# Tuning a nanobody against a bacterial transporter

The starting design was a 119-residue nanobody modelled against a mostly helical patch of a bacterial transporter, of which the sequence here may be a single domain.

Target sequence: MSTSEHNALHGKTLEQILTELVAHYQWAGLAERVEVRCFQRDPSIKSSLTFLRKTPWAREKVEQLYVKMQRRG

Starting nanobody: QVQLQESGGGLVQAGGSLRLSCAASGFISGIAAMGWYRQAPGKEREFVAAIDRDGFTAYADSVKGRFTISRDNAKNTVYLQMNSLKPEDTAVYYCAAHGRSSYSDYDYWGQGTQVTVSS

Modelled complex:
């Protein structure tokens, strides 16, 4: 993750990041972009946070998607 | 089932380089991501790097800029190029694979390969 991308995440919690991504893409759109079960089956913020905290590759992919969303809009 | 076989570990001087390989066999189409974890004696296993089916890569902060993960789809093999190695990189390195969807919500693990970095 570049310095610019790291700065775009500054002060944001993983919960805030995920909440904004779901508002923008919806669960279905998020699941298409990051292929993990917790976004596909009975998705919720709570279950997704638990998974992402334990799954660093998925978490980083979610964070990069958030940076991309912020740059476009 | 997925089987993972690591290779490439060994002894190297600080500042040196090493390349780990992890070959996957079995139900390859069921893999969403492959990567590396490491465990030093007396410490918890920690994430090192991963690459997913889309080619997205992720790294632990402690290895960013020094380690590079890559994939050879023809060989179903993932590589970890480790440069500028430090004594704190000494650990058993485990290849891991995360399954797609409901086939497997759980990781597959290799047996581990020892990396020792001398000062």
């Amino acid at each position: 993750m570049s310095t610019s991308e790291h700065n775009a995440l500054h002060g944001k919690t993983l919960e805030q990041i995920l909440t904004e991504l779901v508002a923008h893409y919806q669960w279905a759109g998020l699941a298409e972009r990051v292929e993990v079960r917790c976004f596909q089956r009975d998705p919720s913020i709570k279950s997704s946070l638990t998974f992402l905290r334990k799954t660093p590759w998925a978490r980083e992919k979610v964070e990069q998607l958030y940076v991309k969303m912020q740059r476009r809009g | 089932q997925v089987q993972l076989q690591e290779s490439g570990g060994g002894l190297v001087q600080a500042g040196g380089s090493l390349r780990l390989s992890c070959a996957a066999s079995g139900f390859i189409s069921g893999i969403a991501a492959m990567g590396w974890y490491r465990q030093a004696p007396g410490k918890e296993r920690e994430f090192v790097a991963a690459i997913d089916r889309d080619g997205f890569t992720a790294y632990a902060d402690s290895v960013k800029g020094r380690f590079t993960i890559s994939r050879d789809n023809a060989k179903n093999t993932v590589y970890l190029q480790m440069n500028s190695l430090k004594p704190e990189d000494t650990a058993v390195y485990y290849c891991a694979a995360h399954g797609r969807s409901s086939y497997s919500d759980y990781d597959y693990w290799g047996q581990g390969t020892q990396v020792t970095v001398s000062s």

Residues are numbered sequentially along each chain, not by an antibody scheme. All structures and effects on binding were predictions from computer-generated interfaces, not measurements.

The interface centred on the target's Trp57, which was surrounded by all three of the nanobody's binding loops: Ala33 from CDR1, Ala50, Asp52 and Ala58 from CDR2, and His98 from CDR3. His98 also met target Phe51, while framework residue Phe47 rested on target Pro56. The nanobody's Asp52 and Asp54 formed salt bridges with target Lys61, and its Phe56 lay across target Glu60, Lys61 and Gln64.

Each trial made substitutions in the best design so far, called the template, and was compared with it.

## Trial 1: F56L+T57P+S102H+D105G

F56L+T57P in CDR2, together with S102H+D105G in CDR3, made the nanobody less likely to bind, by the model. Of the original residues, only Phe56 had substantial contacts. Thr57 grazed target Glu60, Ser102 grazed target Arg37, and Asp105 had no steady partner. The variant could not be placed reliably. Losing the aromatic ring or constraining the loop with proline may have hurt, but the effects could not be separated.

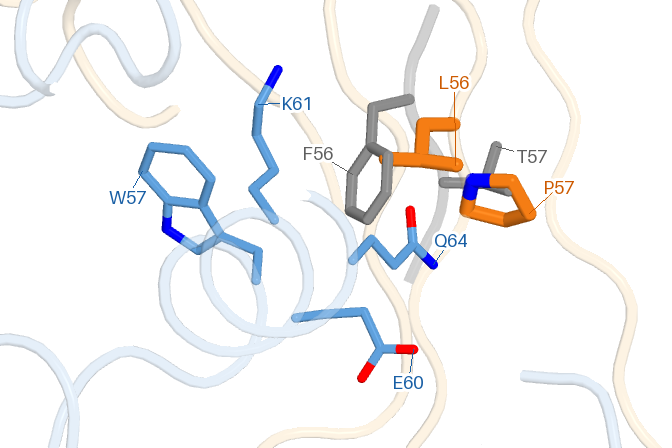
F56L+T57P near target Trp57, Glu60, Lys61 and Gln64, with old side chains in gray, new ones in orange and target residues in blue. Each close-up shows one of several predicted models, with close polar atoms joined by dashes; only those that persist from model to model count as bonds in the text.

## Trial 2: A33H

With A33H, the model judged binding less likely. The methyl group of Ala33 in CDR1 had sat against target Trp57, and the histidine variant had no well-defined position on the target. A rigid, polar ring may have been a poor fit beside the tryptophan.

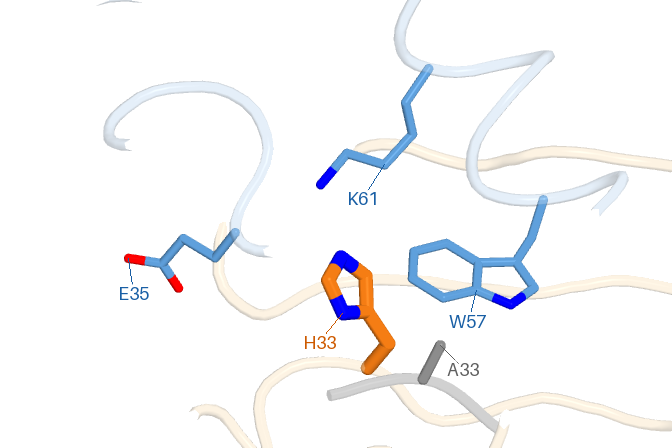
A33H beside target Glu35, Trp57 and Lys61.

## Trial 3: S104G

S104G left the predicted likelihood of binding about the same. Ser104 in CDR3 had no consistent contact, and glycine only brushed target Arg37. Elsewhere, nanobody Arg53 gained a salt bridge to target Glu35, and nanobody Ser102 a backbone hydrogen bond to Arg37. These additions brought no clear benefit, so the template stayed as it was.

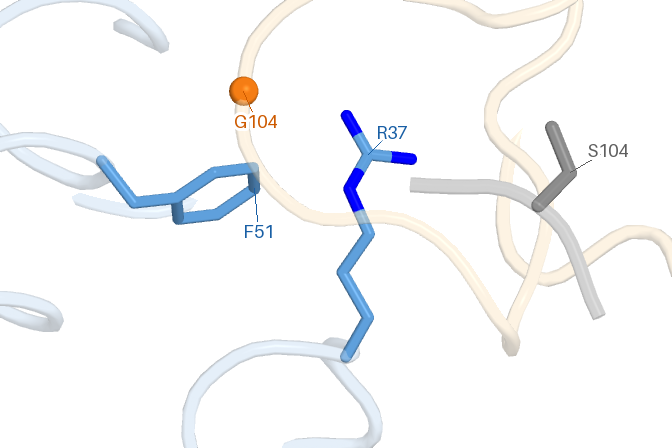
S104G near target Arg37 and Phe51, with the old nanobody laid onto the new pose.

## Trial 4: F56D

The F56D variant was less likely to bind, according to the model. Phe56 in CDR2 had covered target Glu60, Lys61 and Gln64, whose side chains offer hydrocarbon stretches beneath their polar tips. With aspartate, no dependable binding arrangement emerged. The substitution probably gave up a broad packing surface while bringing a negative charge close to Glu60.

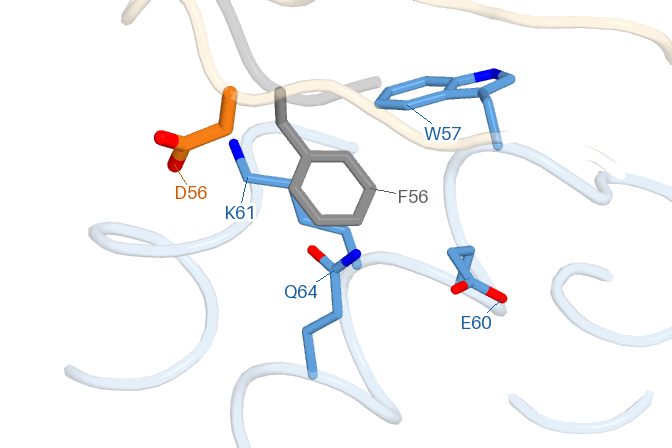
F56D with target Trp57, Glu60, Lys61 and Gln64.

## Trial 5: R100K

Binding was about as likely with R100K as without it, by the model. Arg100 in CDR3 had skimmed target Glu35, and lysine skimmed target Gln40 instead. Exchanging one long, positive side chain for another at a marginal contact apparently mattered little, and the substitution was not kept.

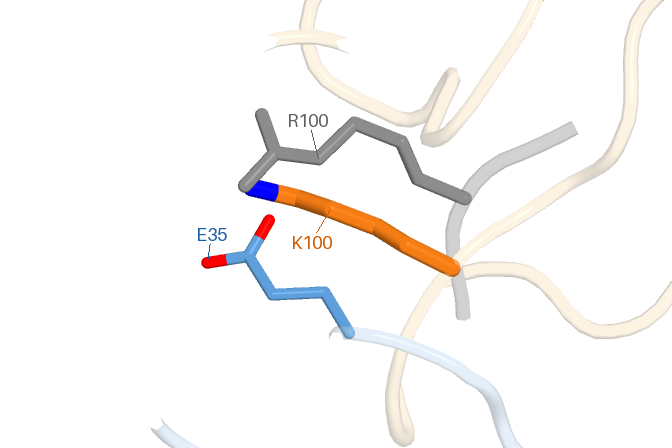
R100K near target Glu35.

## Trial 6: A50V

A50V lowered the modelled likelihood of binding. Ala50 in CDR2 had been tucked against target Trp57, and the valine version could not be positioned with confidence. Valine is hydrophobic too, so the likelier problem was its branched bulk in a space suited to a methyl group.

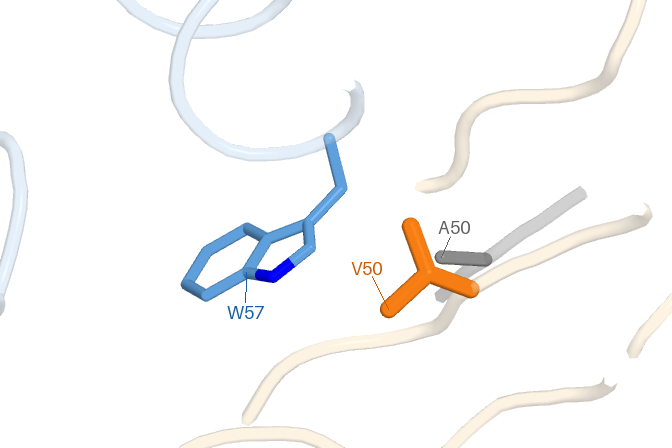
A50V next to target Trp57.

## Trial 7: D54E

D54E made no appreciable difference to the predicted chance of binding. Both acids at this CDR2 position formed a salt bridge with target Lys61, suggesting that the pairing tolerated a longer side chain. Nanobody Arg53 again picked up a salt bridge to target Glu35, but the starting design remained the template.

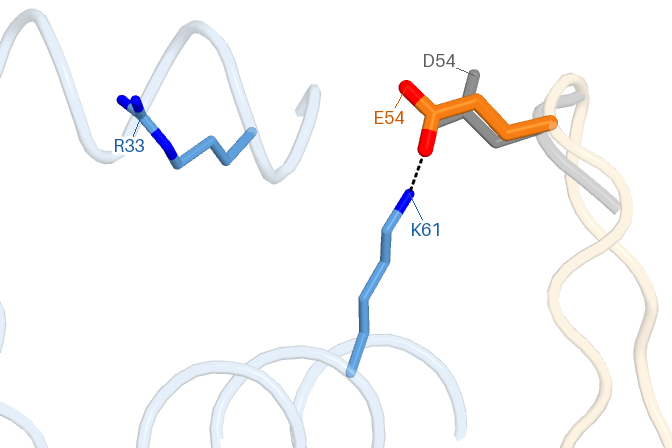
D54E with target Arg33 and Lys61.

## Trial 8: A32S

A32S made the nanobody more likely to bind, by the model. Ala32 in CDR1 had only grazed target Glu35, whereas serine formed a hydrogen bond to that residue's backbone. Loops often leave backbone groups available, and a small hydroxyl seemed well suited to reaching this one. The nanobody also gained packing between its Phe47 and target Trp57, and a salt bridge from its Arg53 to Glu35. This variant became the template.

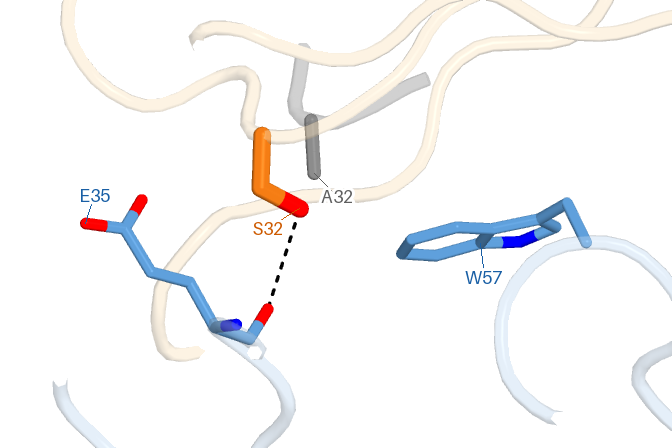
A32S beside target Glu35 and Trp57.

## Trial 9: A50M+D52Q+H98Q+S104D

The model found A50M+D52Q+H98Q+S104D far less likely to bind. In the template, Ala50 had touched target Trp57, Asp52 had paired with target Lys61, and His98 had leaned on target Phe51 and Trp57. Ser104 had made only glancing contact with target Arg37 and Phe51. No trustworthy complex emerged for the variant. Crowding the tryptophan, neutralising a salt bridge partner and removing a ring could each have contributed.

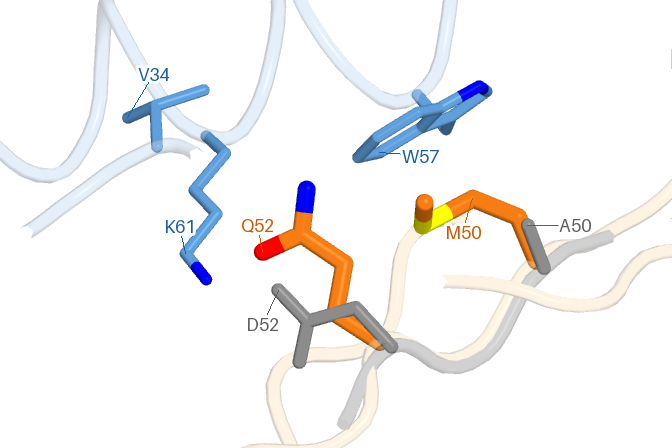
A50M+D52Q near target Val34, Trp57 and Lys61, with the variant laid onto the template's pose.

## Trial 10: Y106S

After Y106S, binding was predicted to be less likely. Tyr106 in CDR3 had no stable contact with the target, yet the serine variant could not be placed reliably. The contacts did not explain this result.

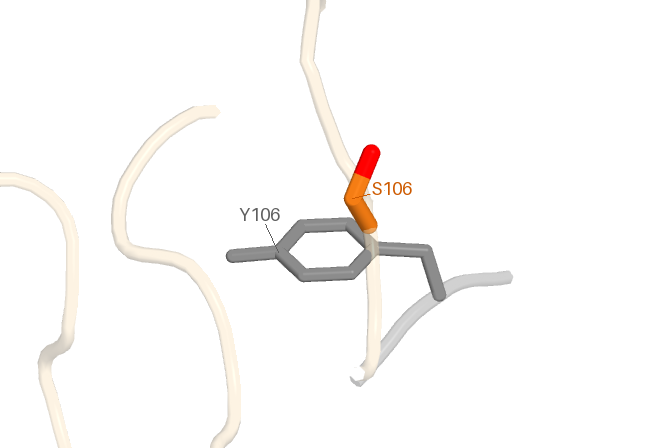
Y106S, with no target residue close enough to be drawn.

## Trial 11: Y103L

The Y103L variant was about as likely to bind as the template, by the model. Tyr103 in CDR3 had rested against target Arg37, while leucine made a backbone hydrogen bond to the same residue. One interaction may have offset the loss of the other, and the template kept its tyrosine.

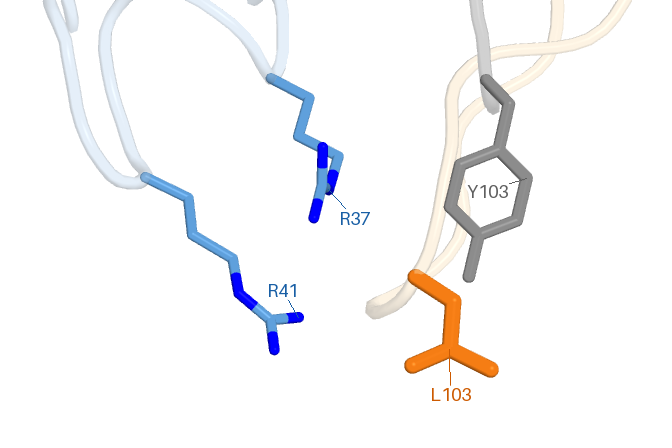
Y103L near target Arg37 and Arg41, with the old nanobody laid onto the new pose.

## Trial 12: F56M+Y59R+S101G+S104D

Combining F56M+Y59R+S101G+S104D made binding far less likely in the model. Nanobody Phe56 had spanned target Glu60, Lys61 and Gln64. The other positions were peripheral, with Tyr59 just reaching Glu60, both serines brushing target Arg37, and Ser104 also grazing target Phe51. The variant's placement was uncertain. Losing the ring at position 56 was a plausible cause, given F56D, though the other substitutions may have shared the blame.

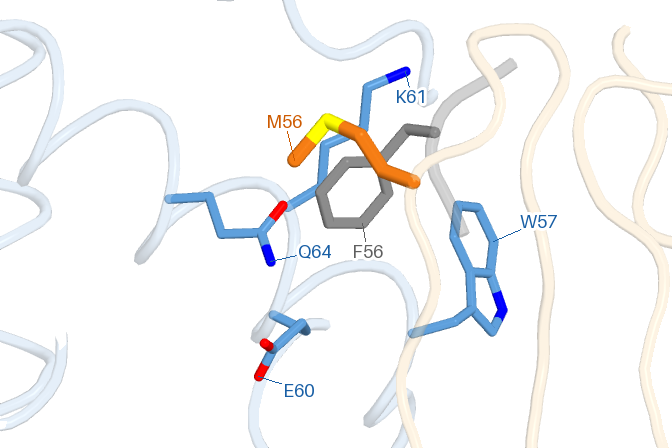
F56M with target Trp57, Glu60, Lys61 and Gln64.

## Trial 13: A33M+A58S+R100V+Y106S

With A33M+A58S+R100V+Y106S, the nanobody was far more likely to bind, by the model, and all four substitutions passed into the template.

Met33 kept the contact that alanine had made with target Trp57. Unlike the histidine tried earlier, methionine is flexible and nonpolar, which may have let it mould to the ring. Ser58 also stayed against Trp57, and it turned alanine's simple packing on target Glu60 into a hydrogen bond.

In CDR3, Val100 gave up arginine's packing and salt bridge with target Glu35, both present in the previous template, for a hydrophobic contact with target Val36. Ser106 made a backbone hydrogen bond to target Arg37 where tyrosine had lacked a partner. Elsewhere, the nanobody's Ser32 and Arg53 gained packing on Glu35 and its His98 on Val36, while its Asp52 lost packing on target Lys61 but kept the salt bridge.

No single substitution could be credited. Y106S had been unfavorable alone, so either its effect depended on its neighbours or the others outweighed it.

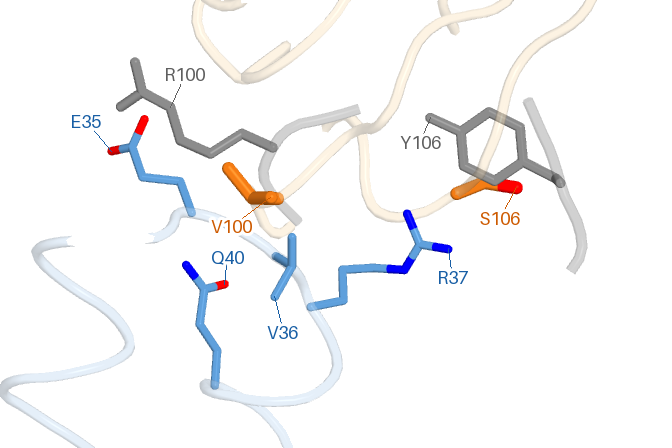
R100V+Y106S with target Glu35, Val36, Arg37 and Gln40.

## Trial 14: S58D

S58D left the design far less likely to bind, according to the model. Ser58 in CDR2 had sat against target Trp57 and hydrogen-bonded to target Glu60, and the aspartate variant had no convincing fit. A serine hydroxyl can donate a hydrogen bond to glutamate, whereas a charged aspartate cannot and would probably repel it.

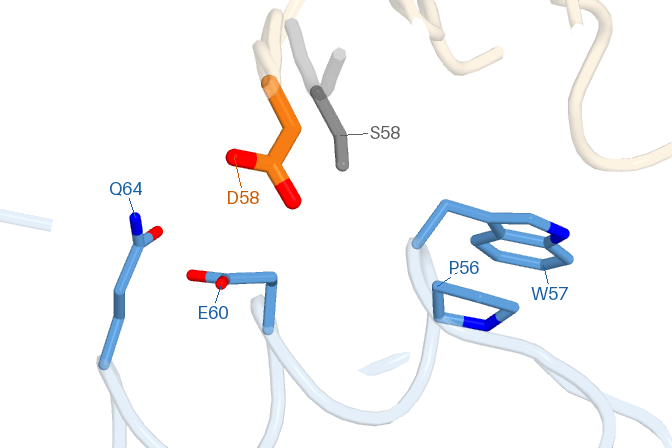
S58D among target Pro56, Trp57, Glu60 and Gln64.

## Trial 15: A50L+D52S+R53K+V100I

The predicted likelihood of binding fell steeply with A50L+D52S+R53K+V100I. All four original residues had partners on the target: Ala50 with Trp57, Asp52 with Lys61, Arg53 with Glu35 and Val100 with Val36. The variant could not be docked with confidence. R53K and V100I were conservative, so extra bulk at position 50 and lost charge at 52 were the more natural suspects, although this trial isolated neither.

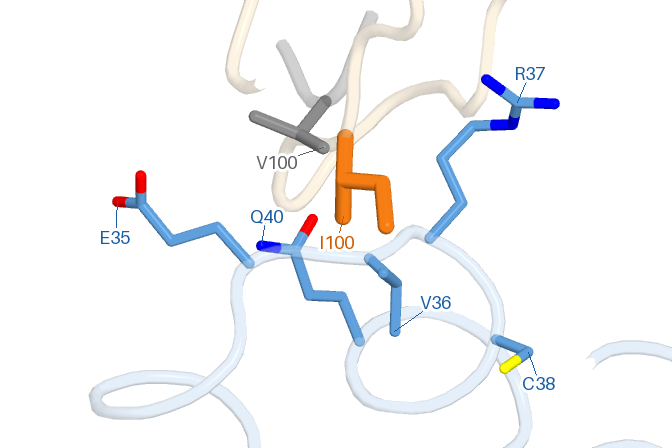
V100I near target Glu35, Val36, Arg37, Cys38 and Gln40, with the variant laid onto the template's pose.

## Trial 16: V100L

By the model, V100L made binding neither clearly more nor less likely. Leucine kept valine's contact with target Val36, reached target Glu35 and made a backbone hydrogen bond to target Arg41. Further backbone hydrogen bonds linked nanobody Ser102 to Arg41, and nanobody Ser104 and Asp105 to target Arg37. However, Asp105 lost its salt bridge with Arg41, and nanobody Arg53 its packing on Glu35. Gains and losses apparently balanced, and valine stayed.

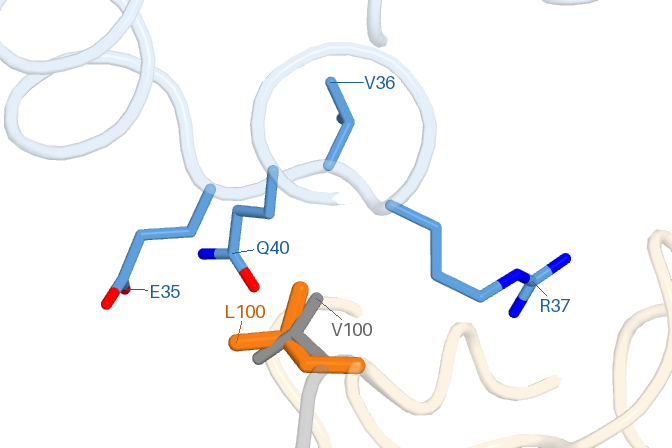
V100L with target Glu35, Val36, Arg37 and Gln40.

## Trial 17: S32A

S32A, which restored the original CDR1 residue, made the nanobody far less likely to bind in the model. Alanine still touched target Glu35 but lost the hydrogen bond to its backbone, and nanobody Arg53 no longer packed against that glutamate. Together with trial 8, this pointed to the serine hydroxyl being valuable in two different backgrounds. Ser32 was retained.

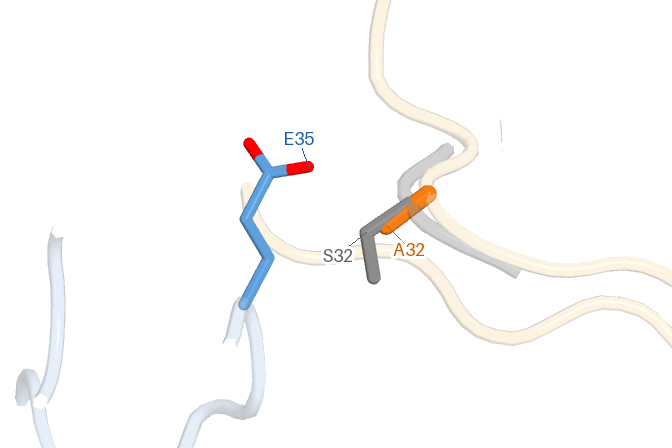
S32A beside target Glu35.

## The best design

The best design carried A32S+A33M+A58S+R100V+Y106S, from trials 8 and 13. By the model, it was far more likely to bind than the starting nanobody, and its interface was predicted with confidence.

Final nanobody: QVQLQESGGGLVQAGGSLRLSCAASGFISGISMMGWYRQAPGKEREFVAAIDRDGFTSYADSVKGRFTISRDNAKNTVYLQMNSLKPEDTAVYYCAAHGVSSYSDSDYWGQGTQVTVSS

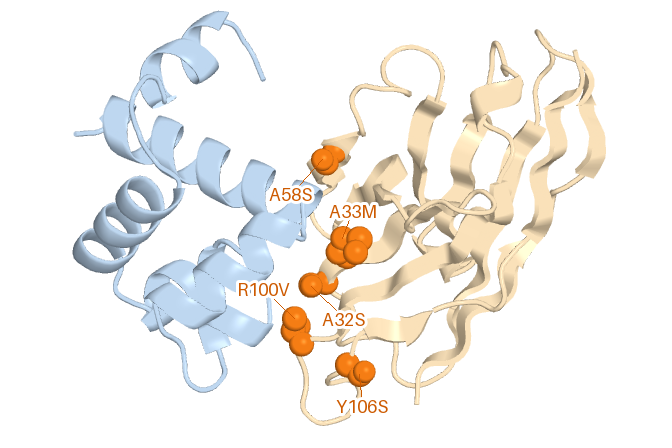
The whole final complex, with the target in pale blue, the nanobody in pale orange and the side chains that differ from the start as orange spheres.

## What this target wants from a binder

The predictions favored a snug enclosure of target Trp57 by the nanobody's Met33, Phe47, Ala50, Ser58 and His98. Along the same target helix, the favored design laid an aromatic Phe56 across Glu60, Lys61 and Gln64, offered Glu60 a small hydrogen bond donor at position 58, and paired Lys61 with an acid at 52.

On the target's Glu35 side, the best-supported preference was for serine at nanobody position 32, bonded to the target backbone, with nanobody Arg53 supplying a complementary charge. Valine or leucine at position 100 covered target Val36 about equally well. CDR3 also held target Arg37 through hydrogen bonds from His98, Gly99 and Ser106 and a salt bridge from Asp107, while its Asp105 paired with target Arg41. Extra backbone hydrogen bonds from this loop did not necessarily raise the predicted chance of binding.

The predictions argued against histidine at nanobody position 33, aspartate at 56 or 58, and removing the hydroxyl at 32. Position 50 appeared best left small, since every variant with a larger residue there fared worse, although only valine was tested alone.